The target was a sensor histidine kinase from an unclassified Streptomyces, possibly a single domain of it.

Target sequence: MHDFVAHDISGIVVQAQAARFVAATDPAHAVLALERIEKAGLSALAAMDRTVRMLHGPEAAATEPLPDVSQLHLLVENFTVAGATEAHLDLPHPVTERLSREAGSVAYRIVVEGLTNIRRHAPDASRATVAFTPTATTVEIRITNDRGAGPSARRAPRSGGLGLPALTEHAQALGGTLAAGPHGDGGWQLTAVLPAAPPKEKSP

Starting nanobody, numbered sequentially along the chain: QVQLVESGGGLVRTGGSLRLSCAASGSSLSLLSFKWYRQAPGLQREWIATIYSNGKVSYASSVEGRFTGSRENEETVYLYLNNLEPEDTAVYYCEVIVLRTGESYWGQGTQVTVSS

Backbone model:
């Protein structure tokens, strides 16, 4: 990992220095240098992803910019503003420090799938909750929705999760679990448990 | 860094109204979400409203219909407290969440006191 990333970073520095040297006299060449810097940066990110995947399992790999739990506030905000269901995120600050990079990426995907399932299967839901609950060694992710008041609220609750098999396998590969089912009076729930580092102790 | 200034608290009689404000300042502020909380003496802090980046508002059931949130601009929100009762007496807190980073910041709180 260090050697591949260091090589790409060194290439970025060299291209940036070259671009600065000629920017006033050859702006077209400076633009080409910026393109090379972008490619080298993307290559460095891909190399970091491959190394993490080699350490943690084959299914961590195929990502754009690495989403993690710090981006969940934006995801949940976008869900709420784009539709009729109001979603609340409960994400205690220590959780972001306790998940590995791969577990954080899986947590993000679980929330995406959970919110997608609400939009597809419970369009009349008025409220949804995305809650992260840390324990000594794990983080529980709970995504719930109510039945709402619209036409679908008068139907029997849908059972089981659709589109979850790949995420269930991914959670299991990390040593966690994923389950979905009916919740409350007409609602639905997705529950995941992922391994997490112990909480940090404070020094006196 | 983000700084929050809350204002608008005070003493009112039962049935009165107040307008609370929360203004964020700092560098490169965009995509902000605001939350209002309150804390009465000896009780846990209670979420009461979320004002989303587009101006949508969600309310706790305890205040729905009496309190109204609004967004003046990207950095300033209001909470209108109507038909106040003595049970609404509390320190009211604003939290801002920077959506791109997930970082949150809190104000110092503003006291609301409702006399019977």
């Amino acid at each position: 990992m260090h050697d591949f990333v260091a090589h790409d970073i060194s290439g970025i520095v060299v291209q940036a220095q070259a671009a600065r040297f000629v920017a006033a006299t050859d702006p077209a060449h400076a633009v080409l240098a910026l393109e090379r810097i972008e490619k080298a940066g993307l290559s460095a990110l891909a190399a970091m992803d491959r190394t993490v995947r080699m350490l943690h399992g084959p299914e961590a790999a195929a990502t754009e910019p690495l989403p993690d739990v710090s981006q969940l506030h934006l995801l949940v905000e976008n869900f709420t503003v784009a539709g009729a269901t109001e979603a609340h995120l409960d994400l205690p600050h220590p959780v972001t420090e306790r998940l590995s990079r791969e577990a954080g990426s899986v947590a993000y995907r679980i929330v995406v799938e959970g919110l997608t399932n609400i939009r597809r299967h419970a369009p009349d839901a008025s409220r949804a909750t995305v809650a992260f609950t840390p324990t000594a060694t794990t983080v529980e992710i709970r995504i719930t929705n109510d039945r709402g008041a619209g036409p679908s609220a008068r139907r029997a609750p849908r059972s089981g999760g659709l589109g979850l098999p790949a995420l269930t396998e991914h959670a299991q590969a990390l040593g966690g679990t994923l389950a979905a089912g009916p919740h409350g009076d007409g609602g639905w729930q997705l529950t995941a448990v992922l391994p997490a580092a112990p909480p940090k102790e404070k020094s006196p | 860094q983000v700084q929050l200034v809350e204002s608008g608290g005070g003493l009112v009689r039962t049935g009165g109204s107040l307008r609370l404000s929360c203004a964020a300042s700092g560098s490169s502020l965009s995509l902000l979400s605001f939350k209002w909380y309150r804390q009465a003496p000896g009780l846990q802090r209670e979420w009461i409203a979320t004002i989303y980046s587009n101006g949508k508002v969600s309310y706790a059931s305890s205040v729905e219909g009496r309190f109204t949130g609004s967004r003046e601009n990207e950095e300033t929100v209001y909470l209108y407290l109507n038909n106040l009762e003595p049970e609404d007496t509390a320190v009211y807190y604003c939290e801002v969440i920077v959506l791109r980073t997930g970082e949150s910041y809190w104000g110092q709180g503003t006291q609301v006191t409702v006399s019977s």

All structures and binding effects were computed, and experiments might show otherwise.

## Trial 1: L99->M

Binder L99, in CDR3, lay against the target's helical residues H73, L74 and E77. The edit L99->M was disfavored by the calculation relative to the reference, meaning the best design so far, here the starting nanobody. The variant could not be placed reliably on the target, so its contacts were unknown. Branched leucine may have fitted this patch better than the longer, more flexible methionine.

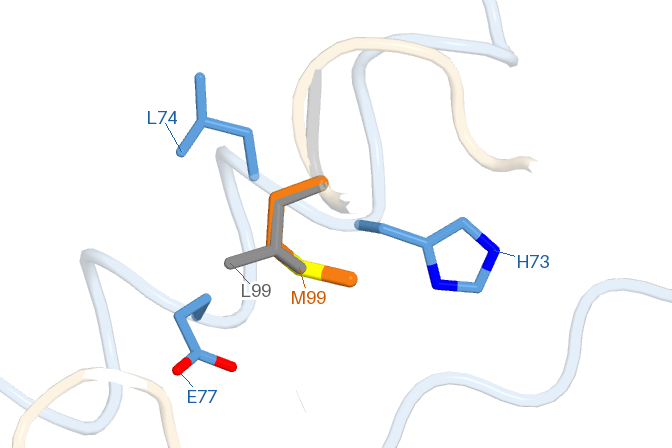
L99->M overlaid on the reference pose, with the old side chain in gray, the new one in orange and target H73, L74 and E77 in blue. Throughout, dashed lines are the polar contacts of just the one model drawn; a bond that most other predictions lack is treated as absent in the text.

## Trial 2: E103->Y

E103->Y put an aromatic ring in place of a CDR3 glutamate that had no consistent contact with the target. The edit was predicted to weaken binding. No dependable bound arrangement emerged, and the contacts did not explain the result.

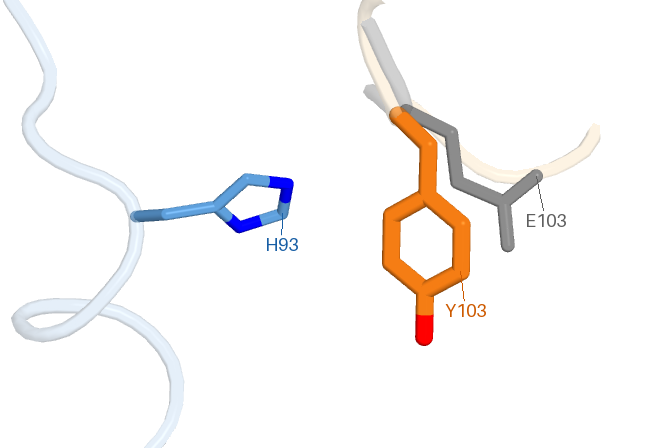
E103->Y overlaid on the reference pose, with target H93.

## Trial 3: K35->T, S53->N, K56->Y and S58->H

This trial combined K35->T in CDR1 with S53->N, K56->Y and S58->H in CDR2. Binder K35 had only grazed target H88 and L89, whereas the others formed hydrogen bonds: S53 to target E77, K56 to the backbone of target T80 and G83, and S58 to target E86. The combination was predicted to diminish binding. Its position on the target was uncertain. Disruption of the CDR2 hydrogen bonds was a plausible cause, but this trial isolated no single edit.

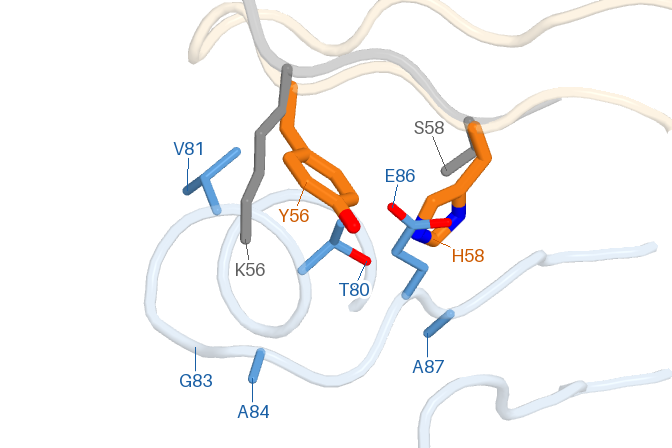
K56->Y and S58->H overlaid on the reference pose, with target T80, V81, G83, A84, E86 and A87.

## Trial 4: L31->Y, S53->R, N54->D and T101->I

The edits L31->Y, S53->R, N54->D and T101->I spanned all three CDRs. Binder S53 had hydrogen-bonded to target E77 and N54 had rested on target V81, while T101 brushed target S70 and L31 had no regular partner. The calculation disfavored the set and gave no trustworthy complex. Arginine may have been too large for the serine's place, or aspartate poorly suited to the nonpolar V81, but the effects could not be separated.

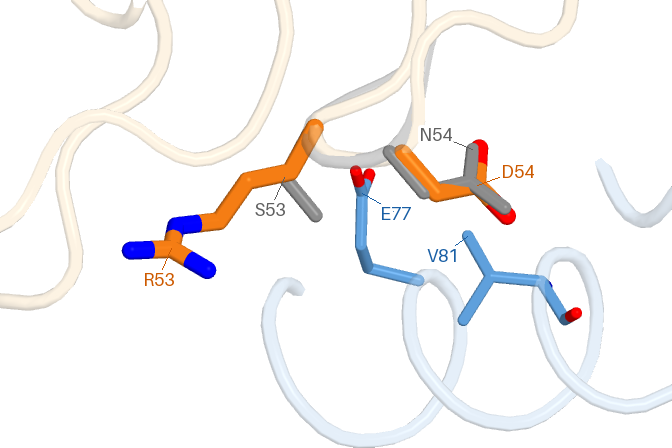
S53->R and N54->D overlaid on the reference pose, with target E77 and V81.

## Trial 5: Y52->K

The ring of binder Y52, in CDR2, sat against E77, T80 and V81 on the target helix. Y52->K was predicted to weaken binding. The lysine's contacts could not be assigned with confidence. Although a positive charge might have complemented target E77, a thin, flexible chain probably could not replace the broad surface of tyrosine.

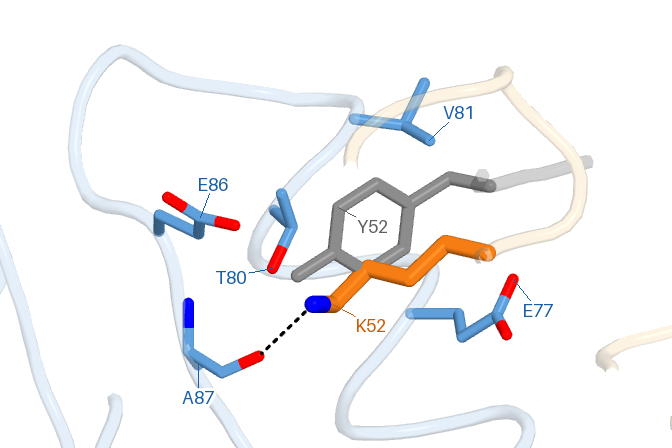
Y52->K with target E77, T80, V81, E86 and A87.

## Trial 6: K56->Y

K56->Y, part of trial 3, was now made alone, replacing the lysine that hydrogen-bonded to the backbone of target T80 and G83. It was disfavored by the calculation, and the binding geometry was unresolved. Backbone carbonyls are often exposed where a helix gives way to a loop, and here they probably suited a flexible, positively charged donor better than a rigid phenol.

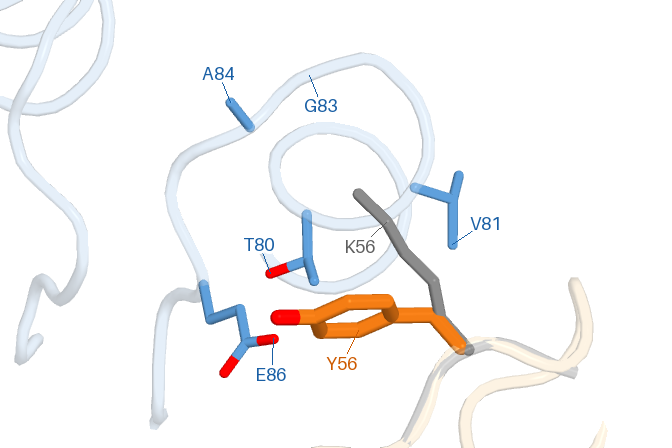
K56->Y overlaid on the reference pose, with target T80, V81, G83, A84 and E86.

## Trial 7: S33->N, Y52->R, L99->A and T101->D

S33->N, Y52->R, L99->A and T101->D were made together. Binder S33, in CDR1, had hydrogen-bonded to target E77, Y52 and L99 had covered the helix on either side of that glutamate, and T101 had lightly touched target S70. The variant was predicted to diminish binding and had no well-defined placement. Altering so much of the surface around E77 probably spoiled the fit, although each edit's share was unknown.

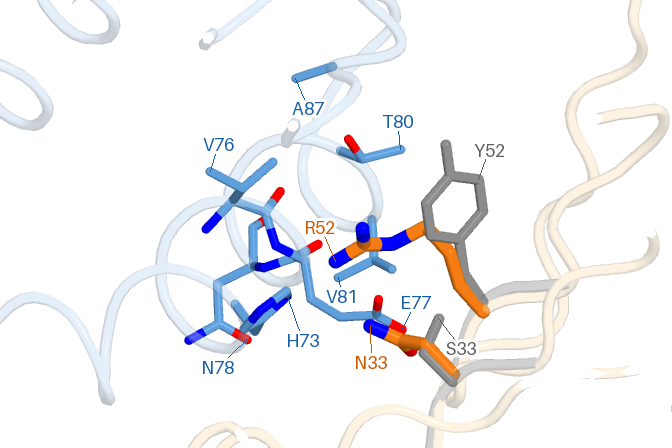
Y52->R and S33->N overlaid on the reference pose, with target residues including H73, E77, T80 and V81.

## Trial 8: L31->I

Binder L31, in CDR1, made no persistent target contact, and L31->I only moved the branch point of its side chain. The calculation disfavored the edit. The modelled complex was unreliable, and no known contact accounted for the outcome.

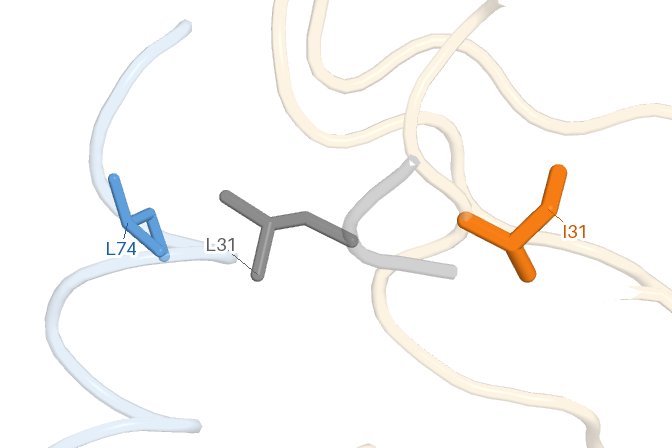
L31->I overlaid on the reference pose, with target L74.

## Trial 9: L99->T

L99->T introduced a smaller, more polar residue where leucine met target H73, L74 and E77. This edit was predicted to weaken binding, leaving the starting nanobody as the reference. The variant's contacts remained uncertain. Taken with methionine in trial 1 and, less directly, alanine in trial 7, the result suggested that both the shape and the nonpolar bulk of leucine mattered.

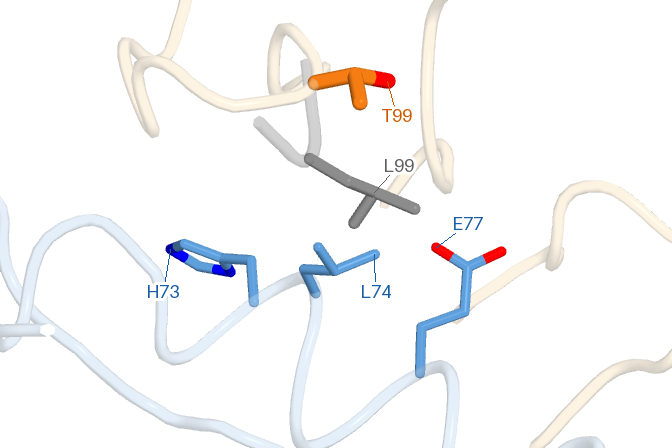
L99->T with target H73, L74 and E77.

## Trial 10: S104->Q

S104->Q lengthened a CDR3 side chain that had made only marginal contact with target H93. The edit was predicted to strengthen binding and was carried into the new reference. Q104 made a similarly faint contact, now with target H73. Its longer reach and amide group may have helped, though so light a touch explained little.

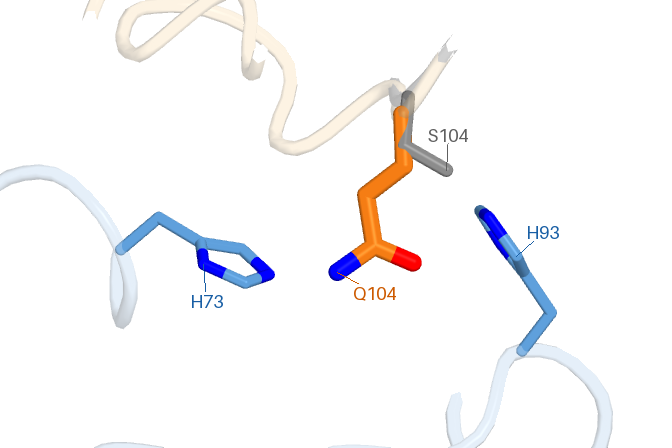
S104->Q with target H73 and H93.

## Trial 11: L32->F, N54->R, K56->R and S58->G

L32->F in CDR1 accompanied N54->R, K56->R and S58->G in CDR2. In the reference, binder L32 had no stable contact, N54 lay on target V81, K56 hydrogen-bonded to the backbone of target T80 and G83, and S58 now only skimmed target E86. The combination was predicted to boost binding, and all four edits were kept.

R56 retained the lysine's hydrogen bonds, also bonded to the backbone of target A84, and pressed against target T80 and E86. R54 stayed on V81, F32 still had no stable contact, and G58 grazed target E86 and R127. The unedited binder Y52 lost its contact with V81 but settled against E86 and hydrogen-bonded to it. Arginine's broad guanidinium group may have engaged the target loop more fully, and glycine may have left room around E86, but no edit could be credited individually.

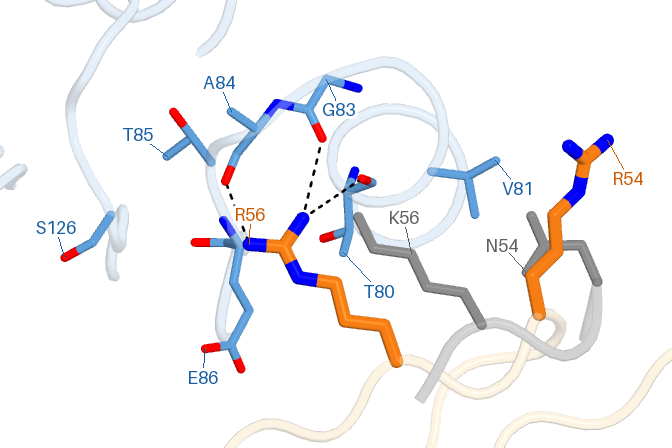
K56->R and N54->R with target residues including T80, V81, G83, A84 and E86.

## Trial 12: Y52->H, R56->Q, G58->F and Q104->Y

This trial combined Y52->H, R56->Q, G58->F and Q104->Y. Binder Y52 had contacted target E77, T80 and E86, with hydrogen bonds to E86 and the A87 backbone, while R56 held the backbone of target T80, G83 and A84. G58 lay just within reach of target E86 and R127, and Q104 by now hydrogen-bonded to target H73.

The set was strongly disfavored by the calculation and was not retained. No credible bound structure was obtained. The shorter side chains at 52 and 56 may have fallen short of their partners, and phenylalanine may have crowded E86, but these explanations were not tested separately.

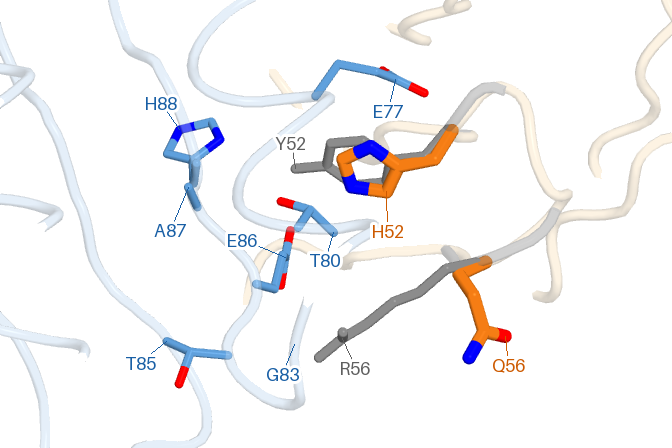
Y52->H and R56->Q overlaid on the reference pose, with target residues including E77, T80, G83, E86 and A87.

## Trial 13: T101->K

T101->K placed a positive charge at a CDR3 position that had only glancing contact with target S70. It was predicted to diminish binding, so threonine stayed. K101 touched S70 just as lightly, while binder R56 lost its hydrogen bond to the backbone of target A84. The lysine gained no partner and may have shifted how the binder sat.

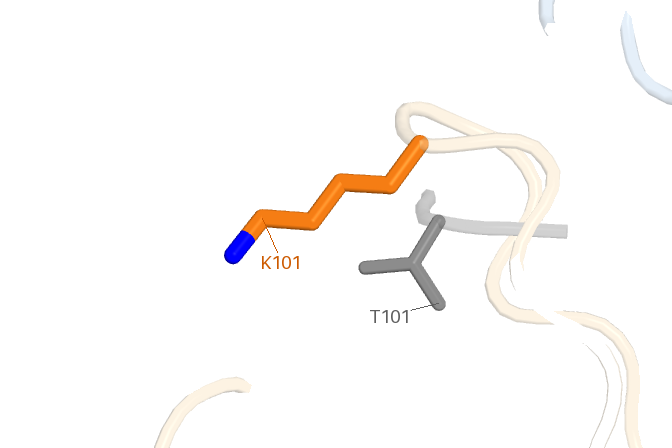
T101->K, with no target residue near enough to be drawn.

## Trial 14: Q104->R

Q104->R replaced the glutamine that hydrogen-bonded to target H73 with a longer, charged residue. The edit was favored by the calculation, and the variant became the reference. R104 gave up that bond but lay against target H73 and H93 and hydrogen-bonded to the backbone of L91, in a target loop. Arginine probably had the length to bridge these histidines while offering a donor to the backbone.

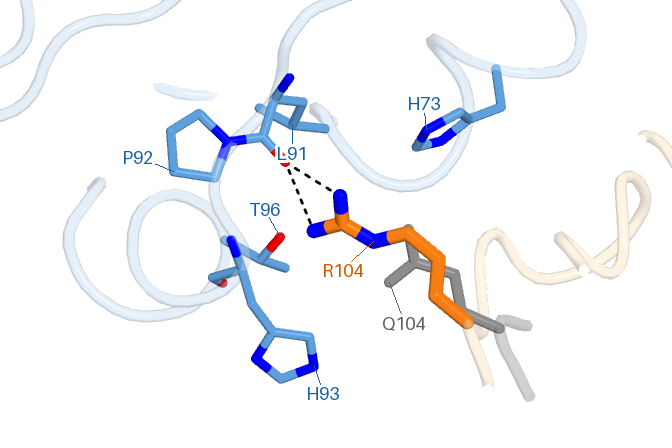
Q104->R with target H73, L91, P92, H93 and T96.

## Trial 15: Y52->F

Y52->F removed only the hydroxyl from the binder tyrosine, which rested on target E77, T80 and E86 and hydrogen-bonded to E86 and the A87 backbone. The edit was predicted to weaken binding greatly, and the reference was unchanged.

F52 still contacted E77 and T80 and also met target H88, but the hydrogen bonds to the target strand were gone. A new salt bridge from binder R56 to target E86 and a hydrogen bond from binder R104 to target H93 did not compensate. The hydroxyl therefore appeared to be an important anchor, and a ring alone was not enough.

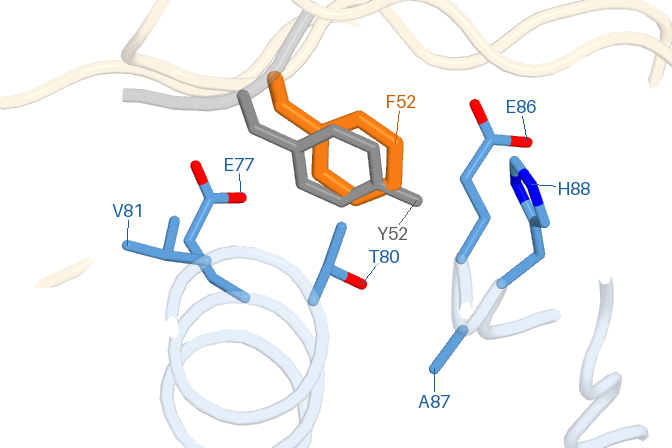
Y52->F with target E77, T80, V81, E86, A87 and H88.

## The resulting design and the target's preferences

The best design came from trial 14: QVQLVESGGGLVRTGGSLRLSCAASGSSLSLFSFKWYRQAPGLQREWIATIYSRGRVGYASSVEGRFTGSRENEETVYLYLNNLEPEDTAVYYCEVIVLRTGERYWGQGTQVTVSS

It differed from the start by L32->F, N54->R, K56->R, S58->G and S104->R, which together were predicted to strengthen binding by a wide margin.

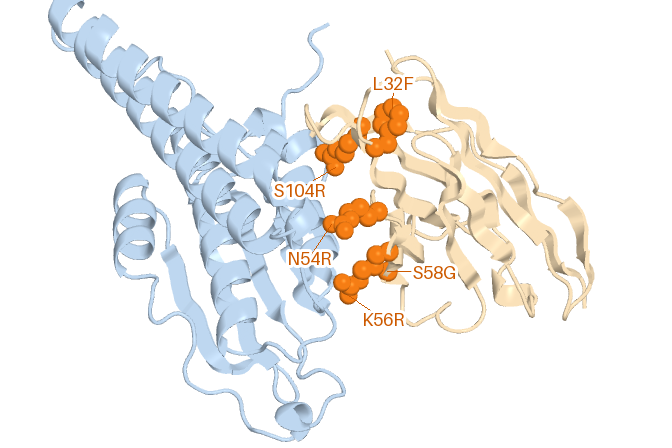
The whole final complex, with the target in pale blue, the binder in pale orange and the side chains that differ from the start as orange spheres.

The predictions favored a binder that covered the target helix from H73 to V81 and hydrogen-bonded to the adjoining loops and strand. The clearest preferences were for tyrosine at binder position 52, with its hydroxyl available to target E86 and A87, leucine at 99 against target H73, L74 and E77, and arginine at 104 reaching target H73, L91 and H93. At 56 they favored a long, positively charged donor for the backbone at the helix end.

Support for R56 over lysine, like that for F32, R54 and G58, came only from combined edits. Binder S33 and S53 hydrogen-bonded to target E77 but were never edited alone. Binder K35, W47 and Y59 completed the modelled interface, meeting target L89, H88 and R127, respectively.

The predictions argued against lysine or phenylalanine at binder position 52, tyrosine at 56, and methionine or threonine at 99. Positions with little or no target contact were not necessarily free to vary either, since single edits at 31, 101 and 103 were all disfavored.